Designing a minibinder against an Okeania polysaccharide biosynthesis domain-containing protein

A tyrosine in a surface loop is the landmark of this site, offering a binder a broad ring to rest against. The target is a polysaccharide biosynthesis domain-containing protein from an unclassified Okeania, possibly just one domain of it. All structures and binding outcomes here are computed, with no measured affinities behind them.

Target: MINFGDTIALNKKAQFYYNQGKFKEAIAWCYEVIKGQPNFVEVYEIMGIFLQLNGDINAAVRAYIKATEVLLDNGSVYSNLDRCLFDEYGSQIFQLVNDNPGQMSFQEYAYITNVIGGKVPGNFLIFGVGQDSLLWLGVNRGGKTVFLEDDKDWLNQVKVGCENSIEAYLVEYGTRVYLWKSLLEEYSQGNDCLWMVLPEKVLFTKWDFILVDAPAGYSEEKPGRMKSIYMAAKLAMKSGNTDIFIHDCDREVEDIYSDYFFDKGYLINQVHKLKHYSLKRY

Starting binder: MLRERFEEVRRKAQALLDMDLSDPEVRRRANELAAAVRELERSADDDPEGERVARAVAAKIRRFARLIAQGDLKQARLVLAGALRDVRQYLS

The two are predicted to dock like this:
């Protein structure tokens, strides 16, 4: 029904609208394509992008969900699960972004939710506990979600606030950002200087998803993400089929460590400050 | 200094977190904390890192005040604890 040439033509016209900043016109055009070809998955994805750029977030979430629904209907009995996840979480994501300026963007939250939404429930490891922890618990409902946090008082407050329903462990980094060059040099000489003490549960779980959003790394005196990025790579290699999301990759240390330990060839996408790697075992 | 402003916010936030948030005095203390946070923001205008942290703290303290007014004391406590965490992290 839809051929390869139709997709190429669609993408070229989408790029034209994008380059000119004509987002409302692009949305109208997407609706016209849908009228003639309601099963054209790519047009729903493109419409979601332009709705998002135009600031119509709820409609963008619905368009992304519709794209998934059309794709999965070609052979998936589980297509409605992804739609429920996006319908359920779109406004929660919008609220998180509004209430927490300077954290993850809507696009970063939506990207993670979209990537894992077709694969949940699974085993999800998250470096850091934050205001978005309830989002991840909800998205991975029925799965194993584990958090690692280095602030004891904050961790205690979150556990009390969740009535001990959250599985989270206190960890120690023991690093400073200014050490990042010497740590990488020492590692390259064969020293195991980046290894992190983790609970046995974490070491022996096969992780489907890993999010690195901790520890703080915004100044030289902060712990930095050298160990969390390294441990994410080791756990992903051991697991064998893992999606990894590393935030704050606009910072030099996060950018260098992520490309070093995950090999740039496994990079799937970068959305704002978020890098997505997919590791597969032979 | 900017660090002293952060220390003042830390002390006020911790004192408030140690209270029963149903206590009638919480609203008055929340207003005092909000004033300290506004002063923190003004003091951070020439420090990009300090400004970023101060802005995040201010957003959380405004959300805290709304949650207190709405009677959502459980969420209010968590938001206040998060603001305190941001301040401690900057100071450490």
């Amino acid at each position: 029904m839809i051929n390869f040439g139709d997709t190429i033509a669609l993408n070229k016209k989408a790029q034209f609208y994008y380059n000119q900043g004509k987002f409302k016109e692009a949305i109208a055009w997407c609706y016209e394509v849908i009228k003639g070809q309601p099963n054209f998955v790519e047009v729903y994805e493109i419409m979601g992008i332009f709705l998002q750029l135009n600031g119509d977030i709820n409609a963008a979430v619905r368009a992304y969900i519709k794209a998934t629904e059309v794709l999965l209907d070609n052979g998936s009995v589980y297509s409605n699960l992804d739609r429920c996840l996006f319908d359920e979480y779109g406004s929660q994501i919008f609220q998180l972004v509004n209430d927490n300026p300077g954290q993850m963007s809507f696009q970063e939250y939506a990207y993670i939710t979209n990537v894992i939404g077709g694969k949940v429930p699974g085993n999800f490891l998250i470096f850091g506990v934050g205001q978005d922890s309830l989002l991840w618990l909800g998205v991975n409902r029925g799965g194993k979600t584990v958090f690692l946090e280095d602030d004891k008082d904050w961790l205690n407050q979150v556990k009390v606030g969740c009535e001990n329903s959250i599985e989270a462990y206190l960890v120690e980094y023991g690093t400073r950002v200014y050490l990042w060059k010497s740590l990488l040099e020492e590692y390259s000489q064969g020293n195991d200087c980046l290894w992190m003490v983790l609970p046995e549960k974490v070491l022996f779980t096969k992780w489907d998803f890993i999010l690195v959003d901790a520890p703080a790394g915004y100044s030289e005196e902060k712990p930095g993400r050298m160990k969390s990025i390294y441990m994410a790579a080791k756990l992903a290699m051991k697991s064998g089929n893992t999606d990894i999301f590393i935030h704050d990759c606009d910072r030099e240390v996060e950018d260098i460590y992520s490309d070093y330990f995950f090999d740039k060839g496994y990079l799937i996408n970068q959305v704002h400050k978020l890098k997505h790697y997919s590791l597969k075992r032979y | 200094m900017l660090r002293e402003r952060f220390e003042e916010v830390r002390r006020k936030a911790q004192a408030l977190l140690d209270m029963d948030l149903s206590d009638p005095e919480v609203r008055r203390r929340a207003n005092e904390l909000a004033a300290a946070v506004r002063e923190l923001e003004r003091s951070a205008d020439d420090d990009p890192e300090g400004e970023r942290v101060a802005r995040a703290v201010a957003a959380k303290i405004r959300r805290f005040a709304r949650l207190i007014a709405q009677g959502d004391l459980k969420q209010a406590r968590l938001v206040l604890a998060g603001a305190l965490r941001d301040v401690r992290q900057y100071l450490s």

The binder is a helical protein of 92 residues. Each mutant carries one substitution in the binder and is compared with the reference, the best design so far.

Q: I need a binder at least as good as the reference. Is the mutant with arginine in place of Glu49 predicted to clear that bar?

A: No, it falls far short. Glu49, in binder helix 3, rests against the target's Tyr218, whereas the mutant has no reliable modelled placement. Reversing the charge near the target's Lys222 may be unfavorable.

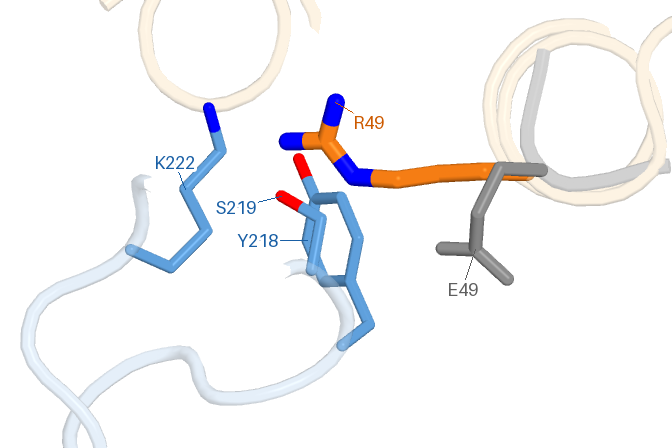
Arginine in place of Glu49, laid onto the earlier pose near target Tyr218, Ser219 and Lys222, with the old side chain gray, the new one orange and target residues blue. Here and below, any dashes link polar atoms that lie close in one sampled model; the text goes by what most predictions agree on, which may be fewer bonds.

Q: Does tyrosine in place of Ser92 damage predicted binding?

A: It does, severely. Ser92 ends the binder in a loop, its backbone hydrogen-bonded to the target's Lys222. With tyrosine, the binder cannot be positioned with confidence. The ring may be too bulky here, though no contacts are available to confirm it.

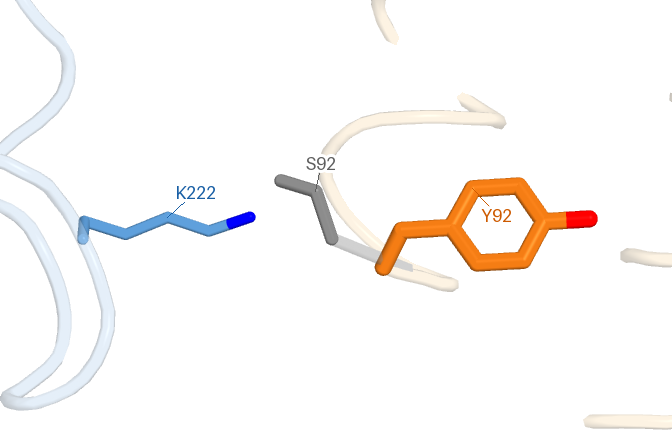
Tyrosine in place of Ser92, beside target Lys222.

Q: With lysine in place of Arg85, would the binder be expected to lose grip?

A: No, its predicted grip tightens greatly. Arg85, in binder helix 4, forms a salt bridge with the target's Glu149 and lies against Trp154. Lysine preserves these contacts and also nestles against the target's Asp151. Its smaller charged tip probably fits this acidic spot better than arginine's broad one. The mutant becomes the reference.

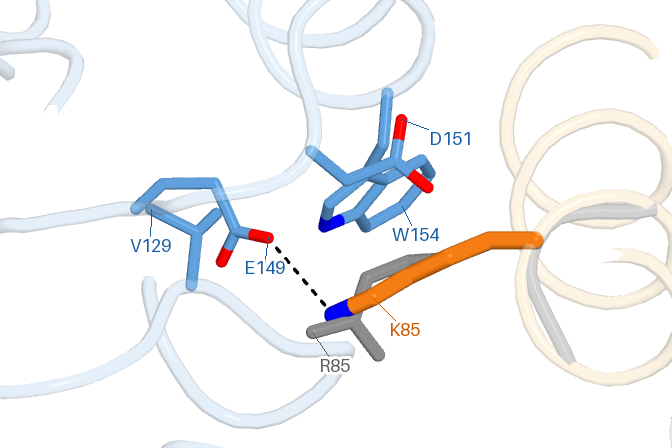
Lysine in place of Arg85, among target Val129, Glu149, Asp151 and Trp154.

Q: Could you check whether aspartate in place of Tyr90 gives the target a stronger predicted partner?

A: No, a much weaker one. The backbone of Tyr90, in binder helix 4, hydrogen-bonds to the target's Lys222, but aspartate only grazes that residue and Tyr218. Binder Ser92 also loses its bond to Lys222, and binder Lys60 leaves the target's Gln131. The tyrosine side chain may hold the helix end in position, which a short acid would do poorly.

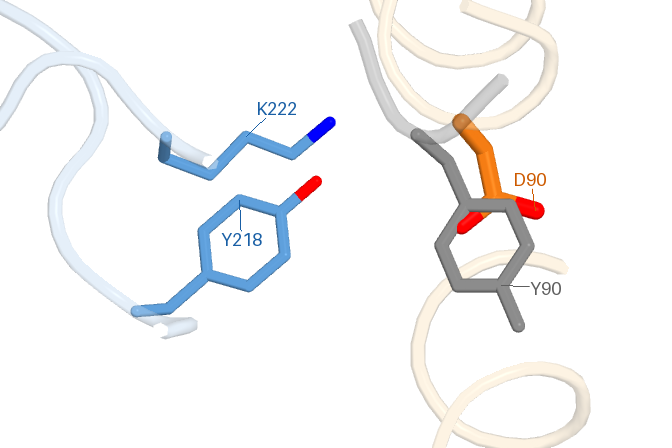
Aspartate in place of Tyr90, near target Tyr218 and Lys222.

Q: What is the call on proline in place of Ala59: keep, cut or indifferent?

A: Cut; predicted binding worsens sharply. Ala59 sits within binder helix 3, against the target's Pro101, and the mutant yields no trustworthy pose. Proline cannot donate the backbone hydrogen bond a helix needs, so it probably distorts this stretch.

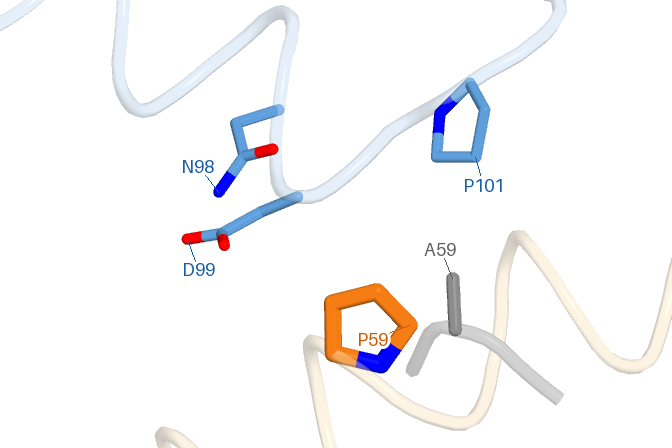
Proline in place of Ala59, near target Asn98, Asp99 and Pro101.

Q: Does tryptophan in place of Gln89 tend to improve or spoil modelled binding?

A: It spoils it badly. Gln89, in binder helix 4, touches the target's Ala216 and hydrogen-bonds through its backbone to Lys222. With tryptophan, the arrangement of the complex becomes uncertain. A rigid double ring presumably cannot copy glutamine's fit against this loop.

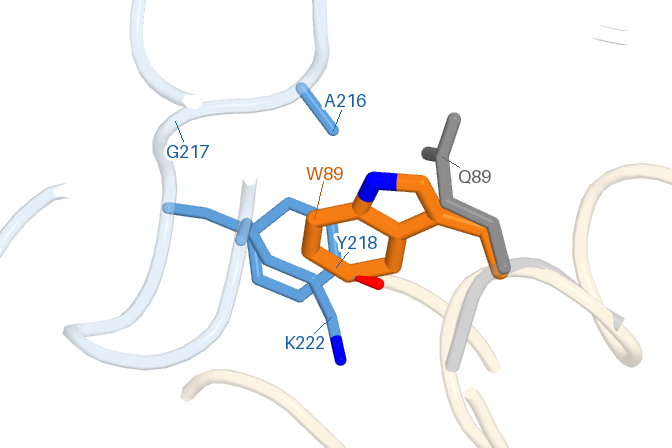
Tryptophan in place of Gln89, laid onto the earlier pose near target Ala216, Gly217, Tyr218 and Lys222.

Q: Is the mutant with phenylalanine in place of Leu17 predicted to be at least as good as the reference?

A: No, it is far behind. Either side chain, from binder helix 1, meets the target's Gln157, but the whole pose shifts. Binder Gln75 and Leu78 gain hydrogen bonds with the target's Gln131, and binder Arg77 reaches its Gly161. Meanwhile, binder Glu49 and Val53 leave the target's Tyr218, and binder Ala59 leaves its Pro101. The new contacts apparently do not repay those losses along helix 3.

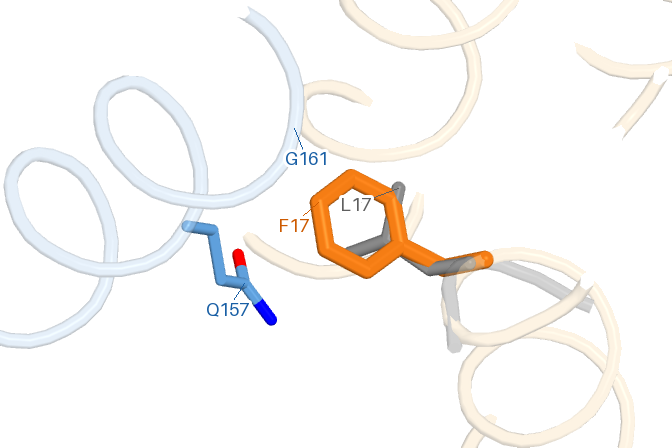
Phenylalanine in place of Leu17, with the old binder laid onto the new pose, near target Gln157 and Gly161.

Q: Is asparagine in place of Gln89 expected to harm binding?

A: Yes, heavily. The binder's glutamine contacts the target's Ala216 and Lys222, while the shorter amide leaves no dependable pose. Since tryptophan also fares badly, this position seems to need glutamine's particular reach and shape.

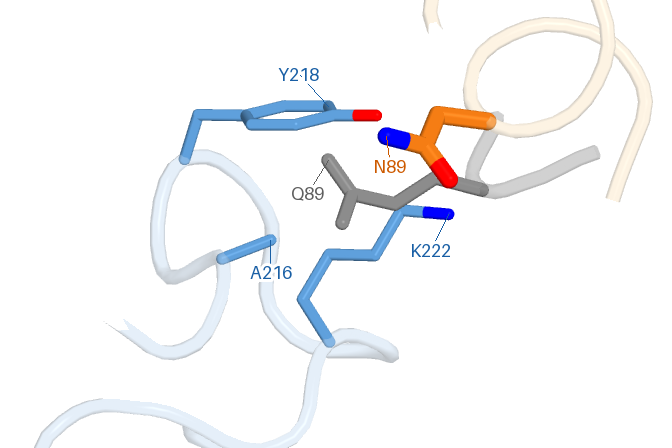
Asparagine in place of Gln89, near target Ala216, Tyr218 and Lys222.

Q: Would phenylalanine in place of Val53 loosen the modelled grip?

A: Yes, considerably. Like valine, the ring extends from binder helix 3 to the target's Tyr218. However, binder Glu49 loses Tyr218, binder Gln89 loses the target's Ala216, and binder Tyr90 loses its backbone bond to the target's Lys222. Binder Ser92 gains a hydrogen bond to that lysine. The extra bulk probably pushes neighboring residues off the loop.

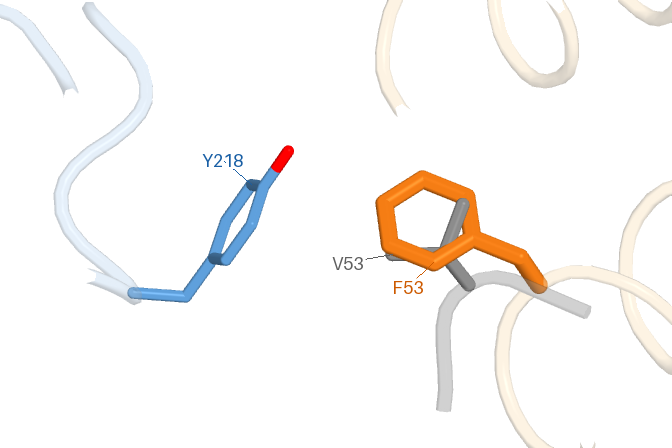
Phenylalanine in place of Val53, beside target Tyr218.

Q: Does lysine in place of Arg63 make a stronger partner in the predictions?

A: Yes, a stronger one. Arg63, in binder helix 3, lies against the target's Asp99, forms a salt bridge with it and hydrogen-bonds to the target's Gln131. Lysine keeps the Asp99 contacts and gives up the Gln131 bond, so the contacts alone do not explain the gain. This mutant is the new reference, carrying Lys63 and Lys85.

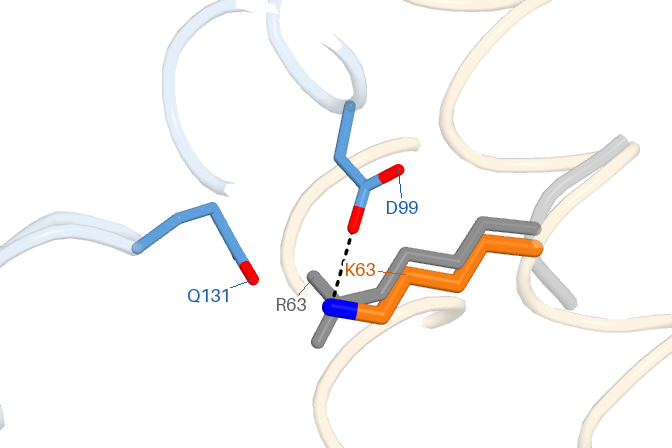
Lysine in place of Arg63, near target Asp99 and Gln131.

Q: Keep, cut or indifferent on tyrosine in place of Leu17?

A: Cut; predicted binding worsens. Tyrosine retains leucine's contact with the target's Gln157. Binder Leu78 leaves the target's Gly161 and meets its Trp154, while binder Lys85 gains a hydrogen bond to the backbone of the target's Val129. Both aromatic substitutions here rearrange contacts elsewhere, suggesting that a ring fits less well than leucine.

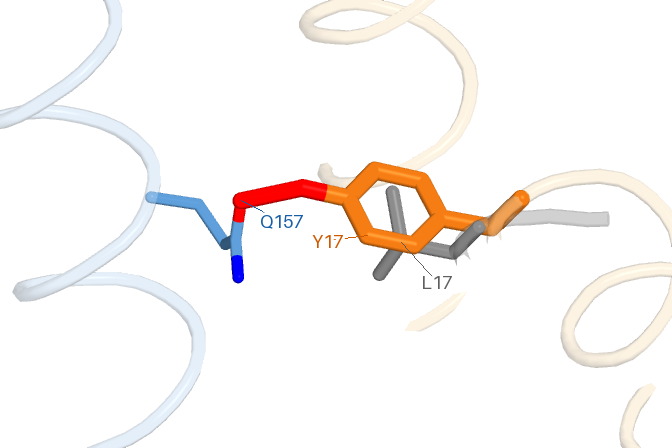
Tyrosine in place of Leu17, beside target Gln157.

Q: On the reference with both lysines, does phenylalanine in place of Val53 improve or spoil predicted binding?

A: It again spoils it badly. The ring still meets the target's Tyr218, but the backbone bond to that residue passes from binder Tyr90 to binder Gln89, which loses the target's Ala216. Binder Leu78 trades the target's Gly161 for Trp154, and binder Ser92 gains a bond to the target's Lys222. Crowding remains the likely cause.

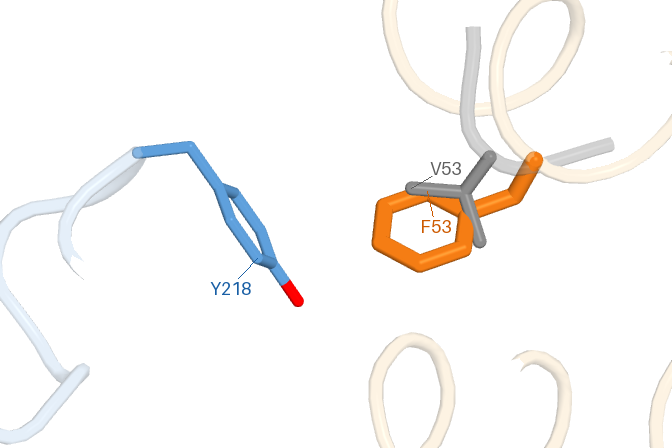
Phenylalanine in place of Val53, next to target Tyr218.

Q: Does the mutant with leucine in place of Val53 meet the reference's predicted standard?

A: No, it misses by a wide margin. Leucine keeps valine's contact with the target's Tyr218, and binder Lys85, Gln89 and Ser92 gain hydrogen bonds. Yet binder Leu17, Gln89 and Tyr90 lose their contacts with the target's Gln157, Ala216 and Lys222, respectively. Every enlargement tried here pulls Gln89 off Ala216, so valine's compact shape seems to matter.

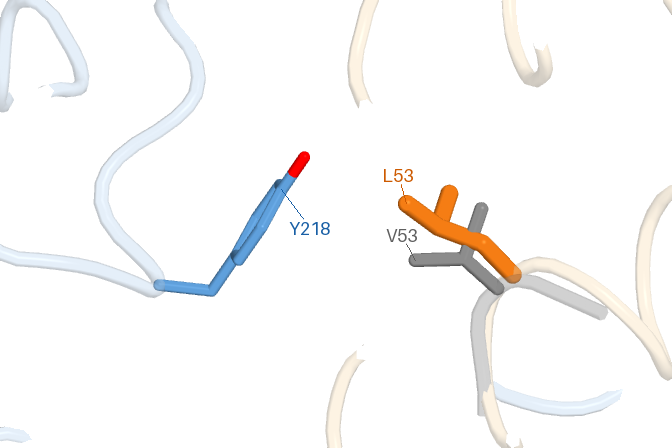
Leucine in place of Val53, beside target Tyr218.

Q: Does histidine in place of Glu49 hurt computed binding?

A: It does; binding suffers. Histidine rests on the target's Tyr218 just as glutamate does, so the contacts show no clear cause. Histidine and arginine both remove a negative charge, which hints that this spot prefers an acid.

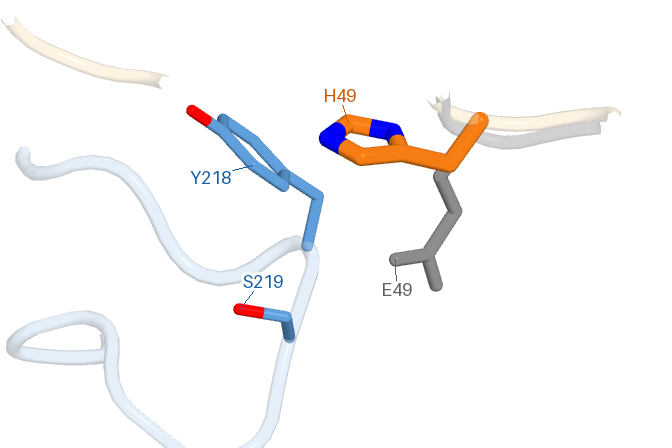
Histidine in place of Glu49, near target Tyr218 and Ser219.

Q: Would tyrosine in place of Arg52 cost the binder any predicted grip?

A: No, the grip tightens. Arg52, in binder helix 3, has no lasting contact with the target. Tyrosine reaches the target's Tyr218, and binder Glu49 gains a hydrogen bond to the target's Ser219. The ring probably adds contact surface without crowding its neighbors. This mutant becomes the reference.

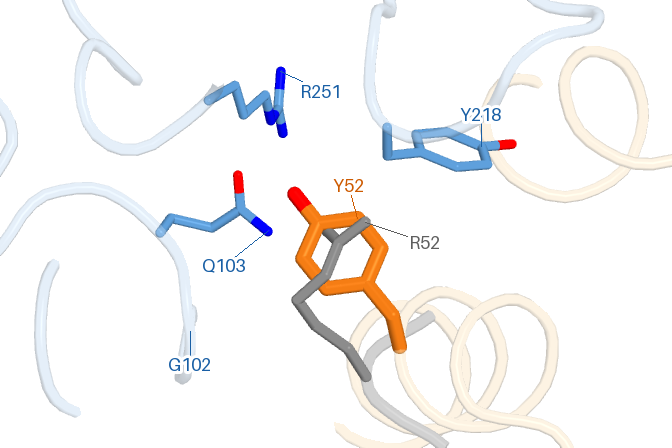
Tyrosine in place of Arg52, among target Gly102, Gln103, Tyr218 and Arg251.

Q: Does arginine in place of Asp45 offer the target a stronger modelled partner?

A: No, a roughly equivalent one. Neither side chain, in binder helix 2, consistently touches the target, which probably explains why reversing the charge matters so little. The reference keeps Asp45.

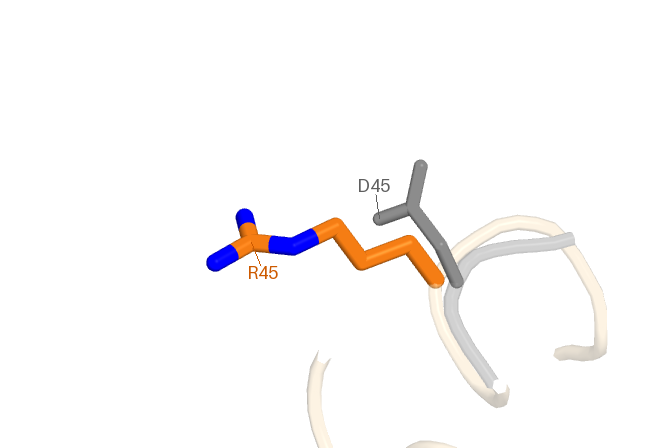
Arginine in place of Asp45, with no target residue close enough to be drawn.

The best design overall carries Tyr52, Lys63 and Lys85. It is predicted to bind far better than the starting binder, and its interface is modelled with confidence.

Final binder: MLRERFEEVRRKAQALLDMDLSDPEVRRRANELAAAVRELERSADDDPEGEYVARAVAAKIRKFARLIAQGDLKQARLVLAGALKDVRQYLS

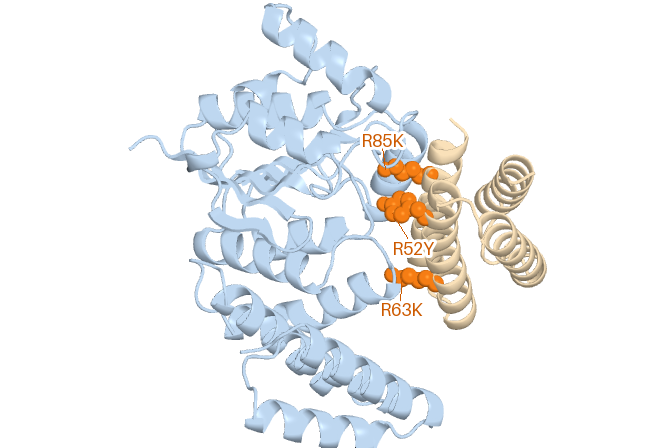
The final complex, with the target pale blue, the binder pale orange and the side chains that differ from the start as orange spheres.

For this target, the predictions favor positive side chains facing its acids. Binder Lys85 pairs with the target's Glu149 and Lys63 with its Asp99, and lysine outperforms arginine at both positions. Binder Arg66, Lys74 and Arg88 add untested salt bridges to the target's Asp99, Glu163 and Asp151, respectively. Binder Leu17, Leu78 and Ala81 cover the target's helix from Trp154 to Gly161, and binder Ala59 sits against its Pro101.

Around the target's Tyr218, the favored binder residues are glutamate at 49, tyrosine at 52 and a compact valine at 53. Binder Gln89, Tyr90 and Ser92 hold the target's Lys222 through their backbones, yet their side chains appear to matter too. The predictions advise against rings at 17 or 92, arginine or histidine at 49, larger side chains at 53, proline at 59, tryptophan or asparagine at 89, and aspartate at 90.